The binder covered a mostly helical surface of a KaiC-like domain-containing protein from Candidatus Micrarchaeota, where exposed aromatic and aliphatic side chains lay among charged ones. The binder was a 121-residue nanobody (VHH). All structures were computed models of the two proteins together, and all binding outcomes were predictions, not measurements.

Target sequence: MAEVEELYNILKEKLMKSELEETISITTTVDLPKLDLALFKILIQDNGMSGIITCINRPHTYYAKLLSTNGINADDVYYVDACSPILHTPSESFFLDTDKPEKNVWFVRDISDLSFLQIELYEVAKRLVNTSKGKRGFLLLEGLASLGLYNDPTSLGKFLHDLSIRARSFHVYMIILMEKDDALGNLIRTICDNNYQI

Starting binder sequence: EVQLVESGGGTVQPGGSLRLSCEVSGTNFSIISIGWDRQAPGKQRELVATILDDGSILYADSVKGRFAISRDKDKNTVYLEMNNLKPEDTAVYYCDVIVLDPVTDFVSVSWGQGTQVTVSS

Predicted structure:
């Protein structure tokens, strides 16, 4: 069984060998909460990185709860949440108003036009750069298969390629999570500097 | 260190036009991007328009076709031409720049003090 400690040790060795500004993919069959937690322990807890989490399949509240219940400081974690506006996801508050500011959360209401996601990621990247004060940041992109349901492969490929170029310019370590071999596997391999199977 | 000087805000009627400008000065940096954010009362600050280092331009969908961003590289000045202004464009507009310090290899962002744009009938 792949426990968080086992995933942490495996990922730590792989990630510590990566060069700065790299784009990587992690393909896994393991439980995503355990993978997420292992990554956050390495990136946030051990390395003090600021980060962007792109919330496609899970709302920002899932990630915030995962961090808080595991004692990981999330003050410099930013969310681009395309999940909450589409789904009536319960929050820990009685009311969620996506039109009002929420600390470190930017909502995207339409993932069938990737320009909305692109714009919000760019805006949030400015916030990340401001708080990192010269430290490296990370960008975690999950839900690639879900994006593919709403966008043709050419548009998605251009989006990912452009995002990787901008992440490099901002000194942001870009991590693409894939739960299984994806129809976009060849494109991801071309875009990413390293591709890991866990 | 980077300095930003903004100008061009004001009050206009719906359908009116304004031109914002931002001069960027300082030494020992490379510009990665330069552009404009805005923040309306009670809303999050949002991207309006940005010019990237490869010359590509991003616009928020709410301003496409109405706003135009341009850069005078000789003067290190960025402009935002705002046409067909609507009440929802009322906000404080901030010039921003993302720079790379070639000595430290640090990436940083600077914002201007902001300039008020008010669109009222």
């Amino acid at each position: 069984m792949a426990e968080v400690e086992e995933l942490y040790n495996i990922l730590k060795e792989k990630l510590m060998k990566s060069e700065l500004e790299e784009t990587i993919s992690i393909t896994t069959t393991v439980d995503l909460p355990k993978l997420d937690l292992a990554l956050f322990k390495i990136l946030i807890q051990d390395n003090g990185m600021s980060g962007i989490i792109t919330c496609i399949n899970r709302p920002h509240t899932y990630y915030a709860k995962l961090l808080s219940t595991n004692g990981i400081n999330a003050d410099d974690v930013y969310y681009v949440d395309a999940c909450s506006p589409i789904l009536h996801t319960p929050s820990e508050s009685f009311f969620l108003d996506t039109d009002k500011p929420e600390k470190n959360v930017w909502f995207v209401r339409d993932i069938s036009d990737l320009s909305f996601l692109q714009i919000e990621l760019y805006e949030v990247a400015k916030r990340l750069v401001n708080t990192s004060k010269g430290k490296r940041g990370f960008l975690l992109l999950e839900g690639l298969a879900s994006l593919g349901l709403y966008n043709d492969p050419t548009s998605l490929g251009k989006f990912l390629h452009d995002l990787s170029i901008r992440a490099r310019s901002f000194h942001v370590y870009m991590i693409i999570l894939m739960e299984k071999d994806d129809a976009l596997g060849n494109l991801i391999r071309t875009i990413c500097d390293n591709n890991y199977q866990i | 260190e980077v300095q930003l000087v903004e100008s061009g805000g004001g009050t206009v009627q719906p359908g009116g036009s304004l031109r914002l400008s931002c001069e960027v000065s300082g030494t020992n940096f490379s510009i990665i991007s330069i552009g404009w954010d805005r923040q309306a009362p009670g809303k999050q600050r949002e991207l309006v328009a940005t010019i990237l280092d490869d010359g590509s331009i991003l616009y928020a969908d709410s301003v496409k076709g109405r706003f135009a961003i341009s850069r005078d590289k000789d003067k290190n000045t960025v402009y935002l031409e705002m046409n067909n202004l609507k009440p929802e464009d009322t906000a404080v507009y901030y010039c921003d720049v993302i720079v790379l310090d070639p000595v430290t290899d640090f990436v940083s962002v600077s914002w201007g003090q902001g300039t008020q744009v008010t669109v009222s009938s």

Residues were numbered sequentially along each chain, not by an antibody scheme. Initially, the binder's CDR1 and CDR2 met target Y122, R166 and F170, its CDR3 lay across target K126, V129, F170 and H171, and its framework reached target F116, I119 and E123. Each design was compared with the parent sequence, the best so far, and its edits were carried forward only where stated.

## Design 1

Carrying S33E/I98V/V107L, the binder was predicted to bind about as well as the parent sequence. In CDR1, E33 exchanged a hydrogen bond to target Y122 for a salt bridge with target R166. In CDR3, V98 kept target F170 but lost K126, while L107 formed a backbone hydrogen bond with target S169. Binder D37 lost its salt bridge to target K126, so gains and losses may have cancelled.

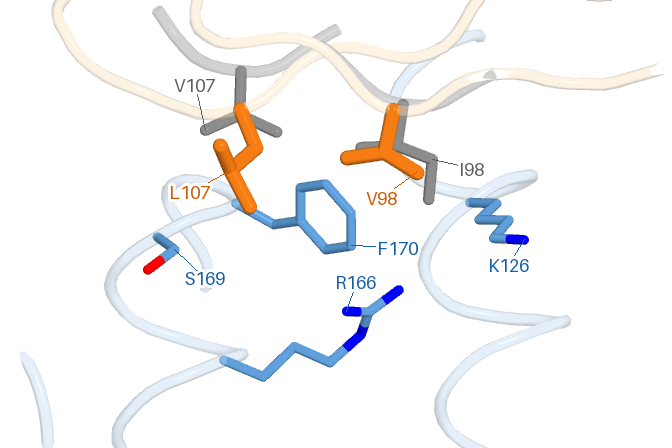
V107L and I98V near target K126, R166, S169 and F170, with the old binder laid onto the new pose, old side chains gray, new ones orange and target residues blue. These views use one predicted model apiece and draw its polar contacts as dashes; only those that persist from model to model count as bonds in the text.

## Design 2

I98Q gave what was likely a far poorer binder than the parent sequence. I98 had rested against target K126 and F170, but the variant could not be placed reliably, leaving its contacts unknown. A polar amide plausibly suited neither the aromatic ring nor the lysine's hydrocarbon stem.

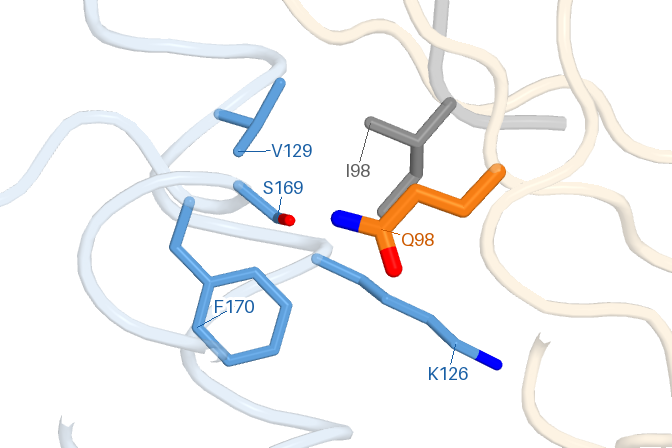
I98Q with target K126, V129, S169 and F170.

## Design 3

Against the parent sequence, the I98V variant won on predicted affinity and was carried forward. Valine kept the contacts with target K126 and F170, while binder V109 gained target K126 and lost N130. Being one carbon smaller yet still nonpolar, V98 may have let CDR3 settle more comfortably.

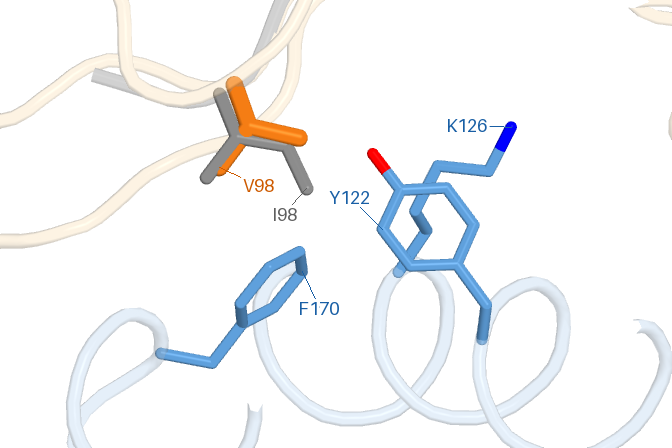
I98V with target Y122, K126 and F170.

## Design 4

Introducing F106I raised predicted binding, and the edit joined the parent sequence. Both side chains at this CDR3 position lay against target G134, in a loop. Binder V109 regained target N130 and lost V129. The aromatic ring appeared unnecessary, but the contacts did not explain the gain.

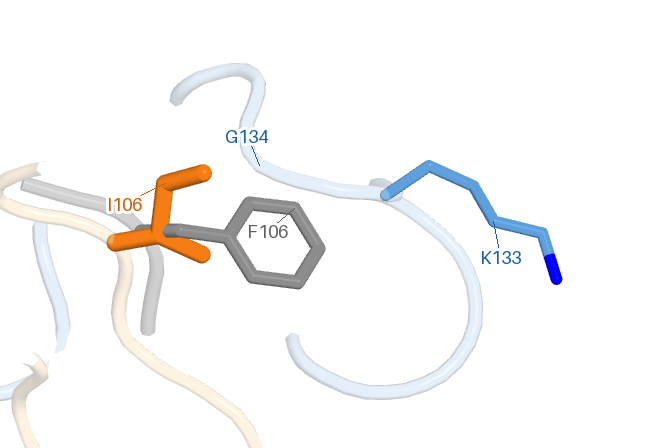
F106I with target K133 and G134.

## Design 5

With S33G/L52F/S56G, the binder was probably no stronger or weaker than the parent sequence. G33 gave up the serine's hydrogen bond to target Y122. In CDR2, F52 lay against target Y122 and R166 as leucine had, and position 56 still only grazed R166. The tie could have concealed opposing effects.

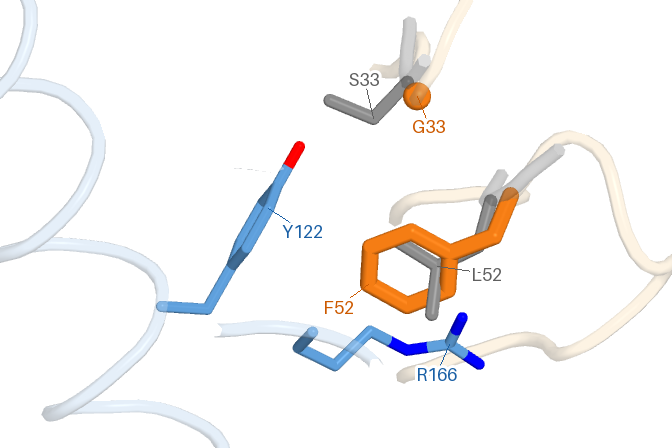
L52F and S33G with target Y122 and R166.

## Design 6

L52F/S56G/V107L likely made a better binder than the parent sequence, and all three edits were carried forward. F52 retained target Y122 and R166, L107 retained target V129, F170 and H171, and G56 remained peripheral. Binder S33 now also packed against target Y122, and binder V109 recovered target V129. Larger nonpolar side chains may have filled the surface better. Since design 5 shared L52F/S56G, keeping S33, adding L107 or both accounted for the difference between them.

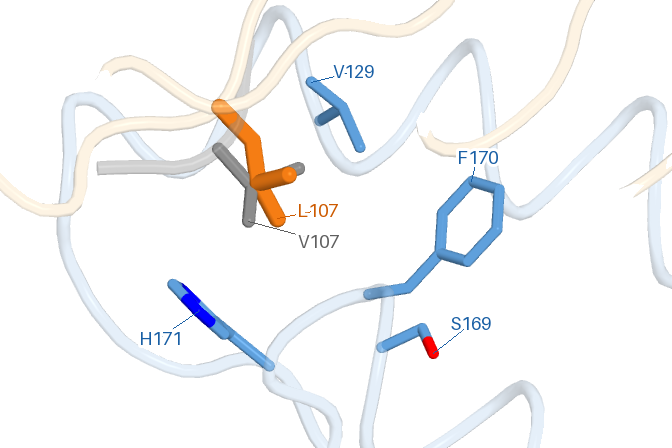
V107L with target V129, S169, F170 and H171.

## Design 7

Against the parent sequence, the D54S variant roughly tied on predicted affinity. The CDR2 aspartate had formed a salt bridge with target R166, whereas serine only brushed target I165, R166 and S169. The bridge seemingly contributed little, perhaps because water competed for both charges.

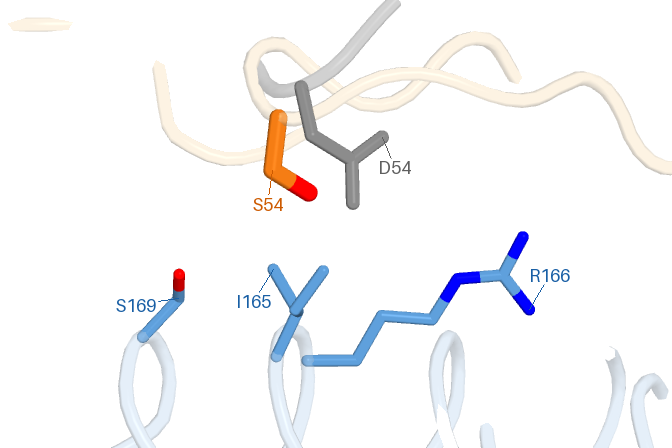
D54S with target I165, R166 and S169.

## Design 8

Introducing D54E left predicted binding essentially intact. The longer glutamate preserved the salt bridge with target R166, although binder I32 lost contact with target S169. Extra reach offered no evident advantage.

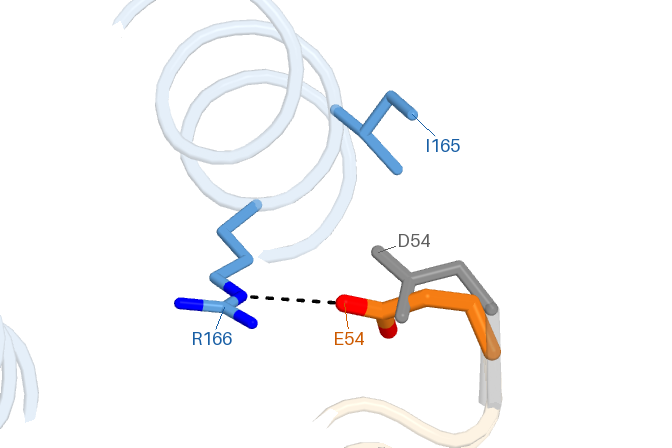
D54E with target I165 and R166.

## Design 9

Carrying F52L/V98I/L107V, the binder was probably weaker than the parent sequence. These edits restored three starting residues. L52 and I98 kept their target partners, but V107 lost target V129, and binder R45 came near the like-charged target R127. The result agreed with designs 3 and 6 without apportioning the loss.

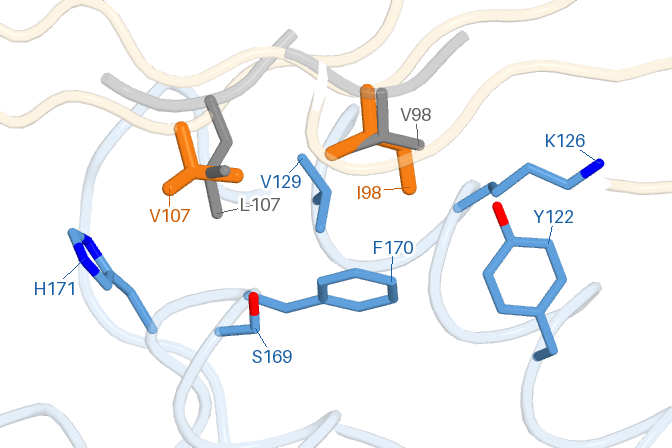
L107V and V98I with target Y122, K126, V129, S169, F170 and H171.

## Design 10

F52W yielded a likely poorer binder than the parent sequence. Tryptophan kept target Y122 and R166 and also reached F170. However, binder I32 lost target S169, and binder S33 no longer packed against target Y122. The larger ring may have crowded neighboring CDR1.

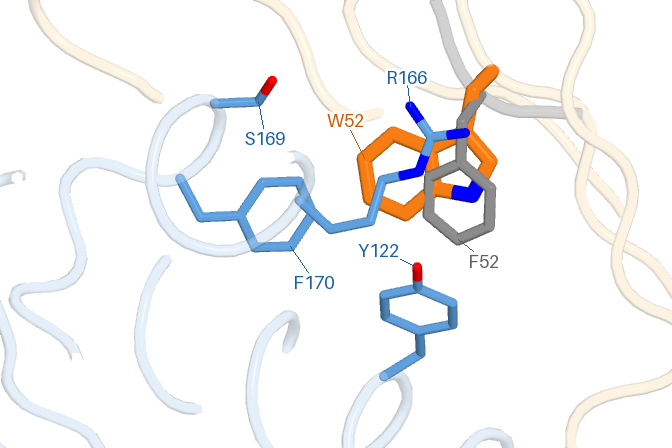
F52W with target Y122, R166, S169 and F170.

## Design 11

Against the parent sequence, the L58S variant lost heavily on predicted affinity. The CDR2 leucine had covered target Q118 and Y122, whereas serine made no consistent contact. The binder shifted position, and its S33 lost both packing and hydrogen bonding with target Y122. Nonpolar bulk at position 58 apparently helped anchor the binder on this helix.

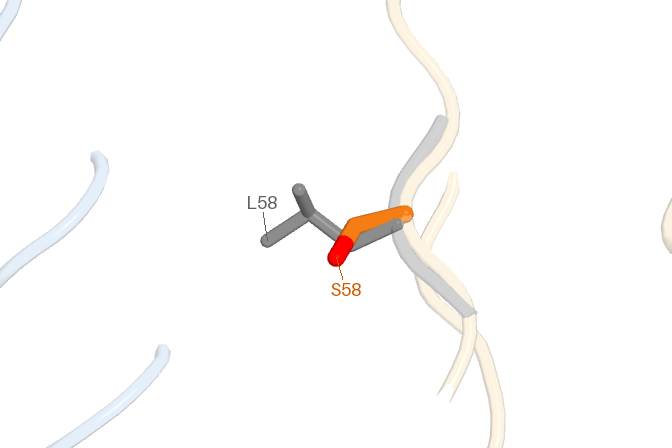
L58S, with the old binder laid onto the new pose and no target residue near enough to draw.

## Design 12

Introducing Y59R left predicted binding about the same. Both side chains at this CDR2 position had only marginal contact with target I119, which probably explained why the new charge was tolerated.

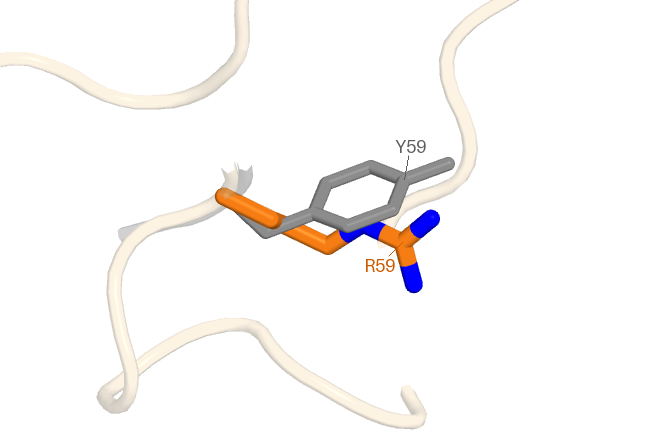
Y59R, with no target residue near enough to draw.

## Design 13

With F52L/D54E/V109I, the binder was expected to be weaker than the parent sequence. L52 still met target Y122 and R166, E54 kept the salt bridge and added target I165, and I109 retained target K126, V129 and N130. These contacts did not explain the decline. D54E alone had been neutral, casting suspicion on the other two edits.

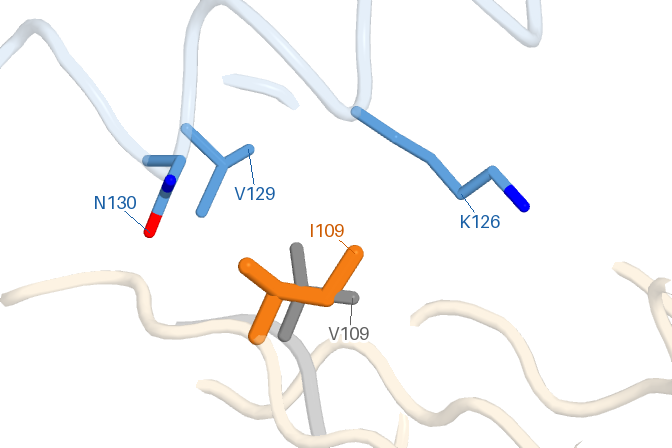
V109I with target K126, V129 and N130.

## Design 14

D96E produced a binder likely on par with the parent sequence. The CDR3 glutamate kept the salt bridge with target K126 and added packing against it, while binder L47 lost target E123. Either acid appeared able to pair with the flexible lysine.

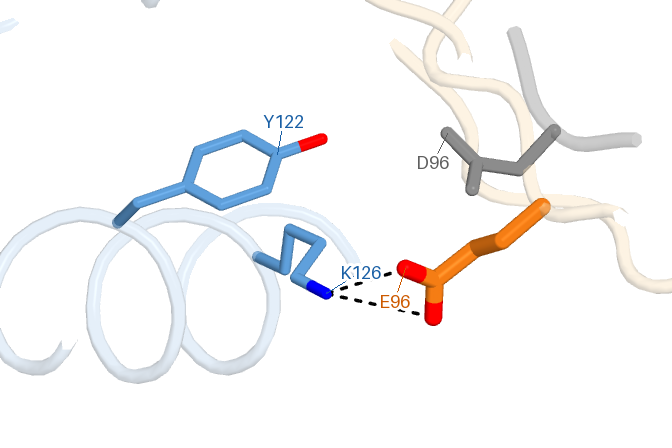
D96E with target Y122 and K126.

## Design 15

Against the parent sequence, the I32L/S33G/S108E variant lost on predicted affinity. I32 had packed against target S169 and F170, but leucine merely grazed S169. G33 lost the hydrogen bond and packing with target Y122, while position 108 stayed at the margin of target V129. A looser CDR1 was the plausible cause, although no edit was tested alone.

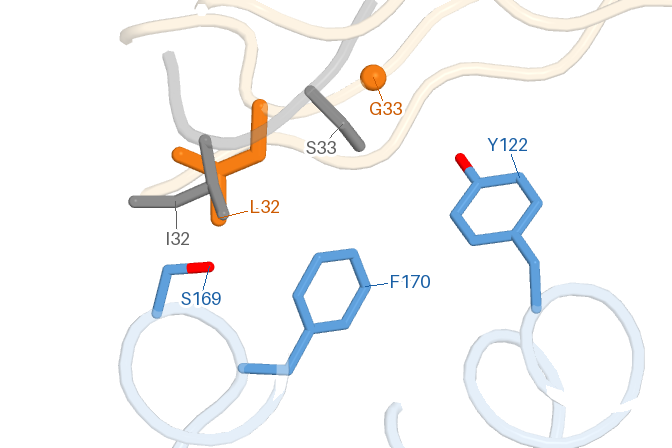
I32L and S33G with target Y122, S169 and F170.

## Design 16

Introducing L107D sharply lowered predicted binding. Leucine had filled the patch formed by target V129, F170 and H171, which aspartate scarcely reached. A new backbone hydrogen bond from binder V109 to target N130 did not compensate. A short, charged side chain probably sacrificed hydrophobic packing and was costly to strip of water.

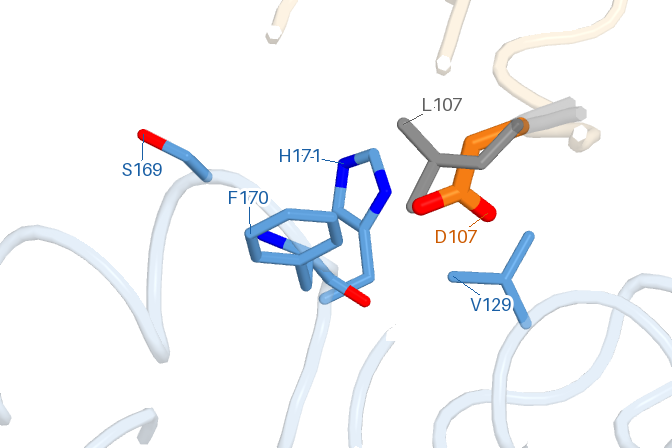
L107D with target V129, S169, F170 and H171.

## Design 17

Carrying S33V/F52I/D105S, the binder was probably far weaker than the parent sequence. V33, lacking a hydroxyl, left target Y122 for F170. I52 kept target Y122 and R166, and position 105 remained marginal to target H171. Binder I32 lost target S169 and F170, and binder L47 lost target Y122. Disrupted packing around both aromatic rings may have been responsible, but no single edit could be blamed.

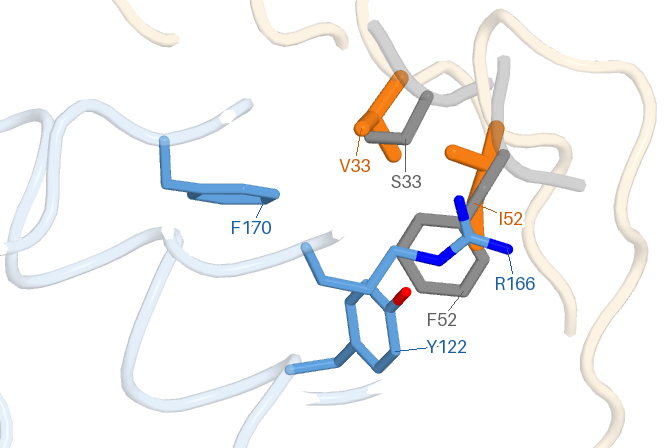
F52I and S33V with target Y122, R166 and F170.

## Design 18

D54Q gave a binder likely comparable to the parent sequence. Glutamine replaced the salt bridge to target R166 with packing against target I165. As with D54S, the negative charge appeared dispensable.

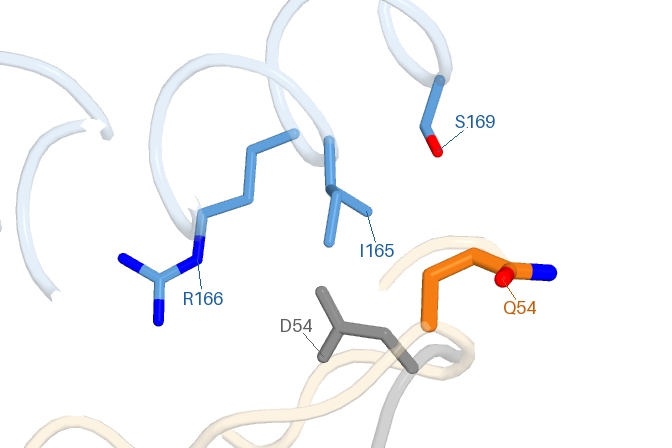
D54Q with target I165, R166 and S169.

## Final design and target preferences

Design 6 was the best overall, differing from the start by L52F/S56G/I98V/F106I/V107L. It was predicted to bind far better than the starting binder, and its interface was modeled with confidence.

Final binder sequence: EVQLVESGGGTVQPGGSLRLSCEVSGTNFSIISIGWDRQAPGKQRELVATIFDDGGILYADSVKGRFAISRDKDKNTVYLEMNNLKPEDTAVYYCDVVVLDPVTDILSVSWGQGTQVTVSS

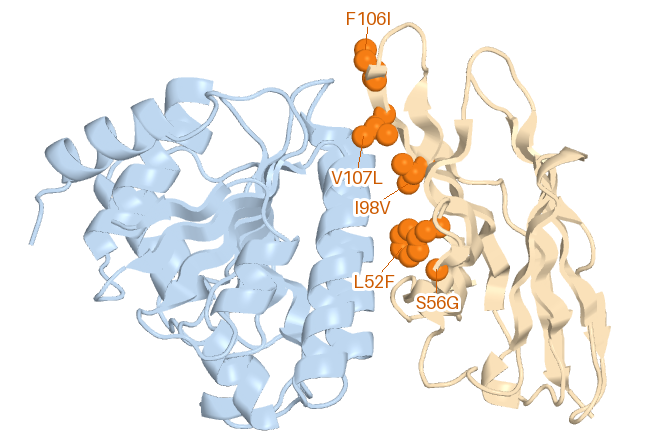
The final complex, with the target pale blue, the binder pale orange and side chains that differ from the start as orange spheres.

The predictions favored well-fitted nonpolar side chains around target Y122 and F170. At Y122 and its neighbors, these were binder L58 and F52, supported by the hydroxyl of S33 and by the untested L47 and T50. Around target F170, V129 and the stem of K126, they were binder I32, V98, L107 and V109. Beside target G134, isoleucine at binder position 106 outperformed phenylalanine. Support for I32, S33, V109, and the choice of F52 and L107 over the starting residues came only from combined edits.

Among charged contacts, either acid at binder position 96 suited target K126, although a neutral residue was never tried there. Binder position 54 did not need its salt bridge to target R166, and position 59 tolerated arginine. The predictions argued against excess bulk, as in F52W, and most strongly against replacing the nonpolar residues at binder positions 58, 98 and 107 with polar or charged ones.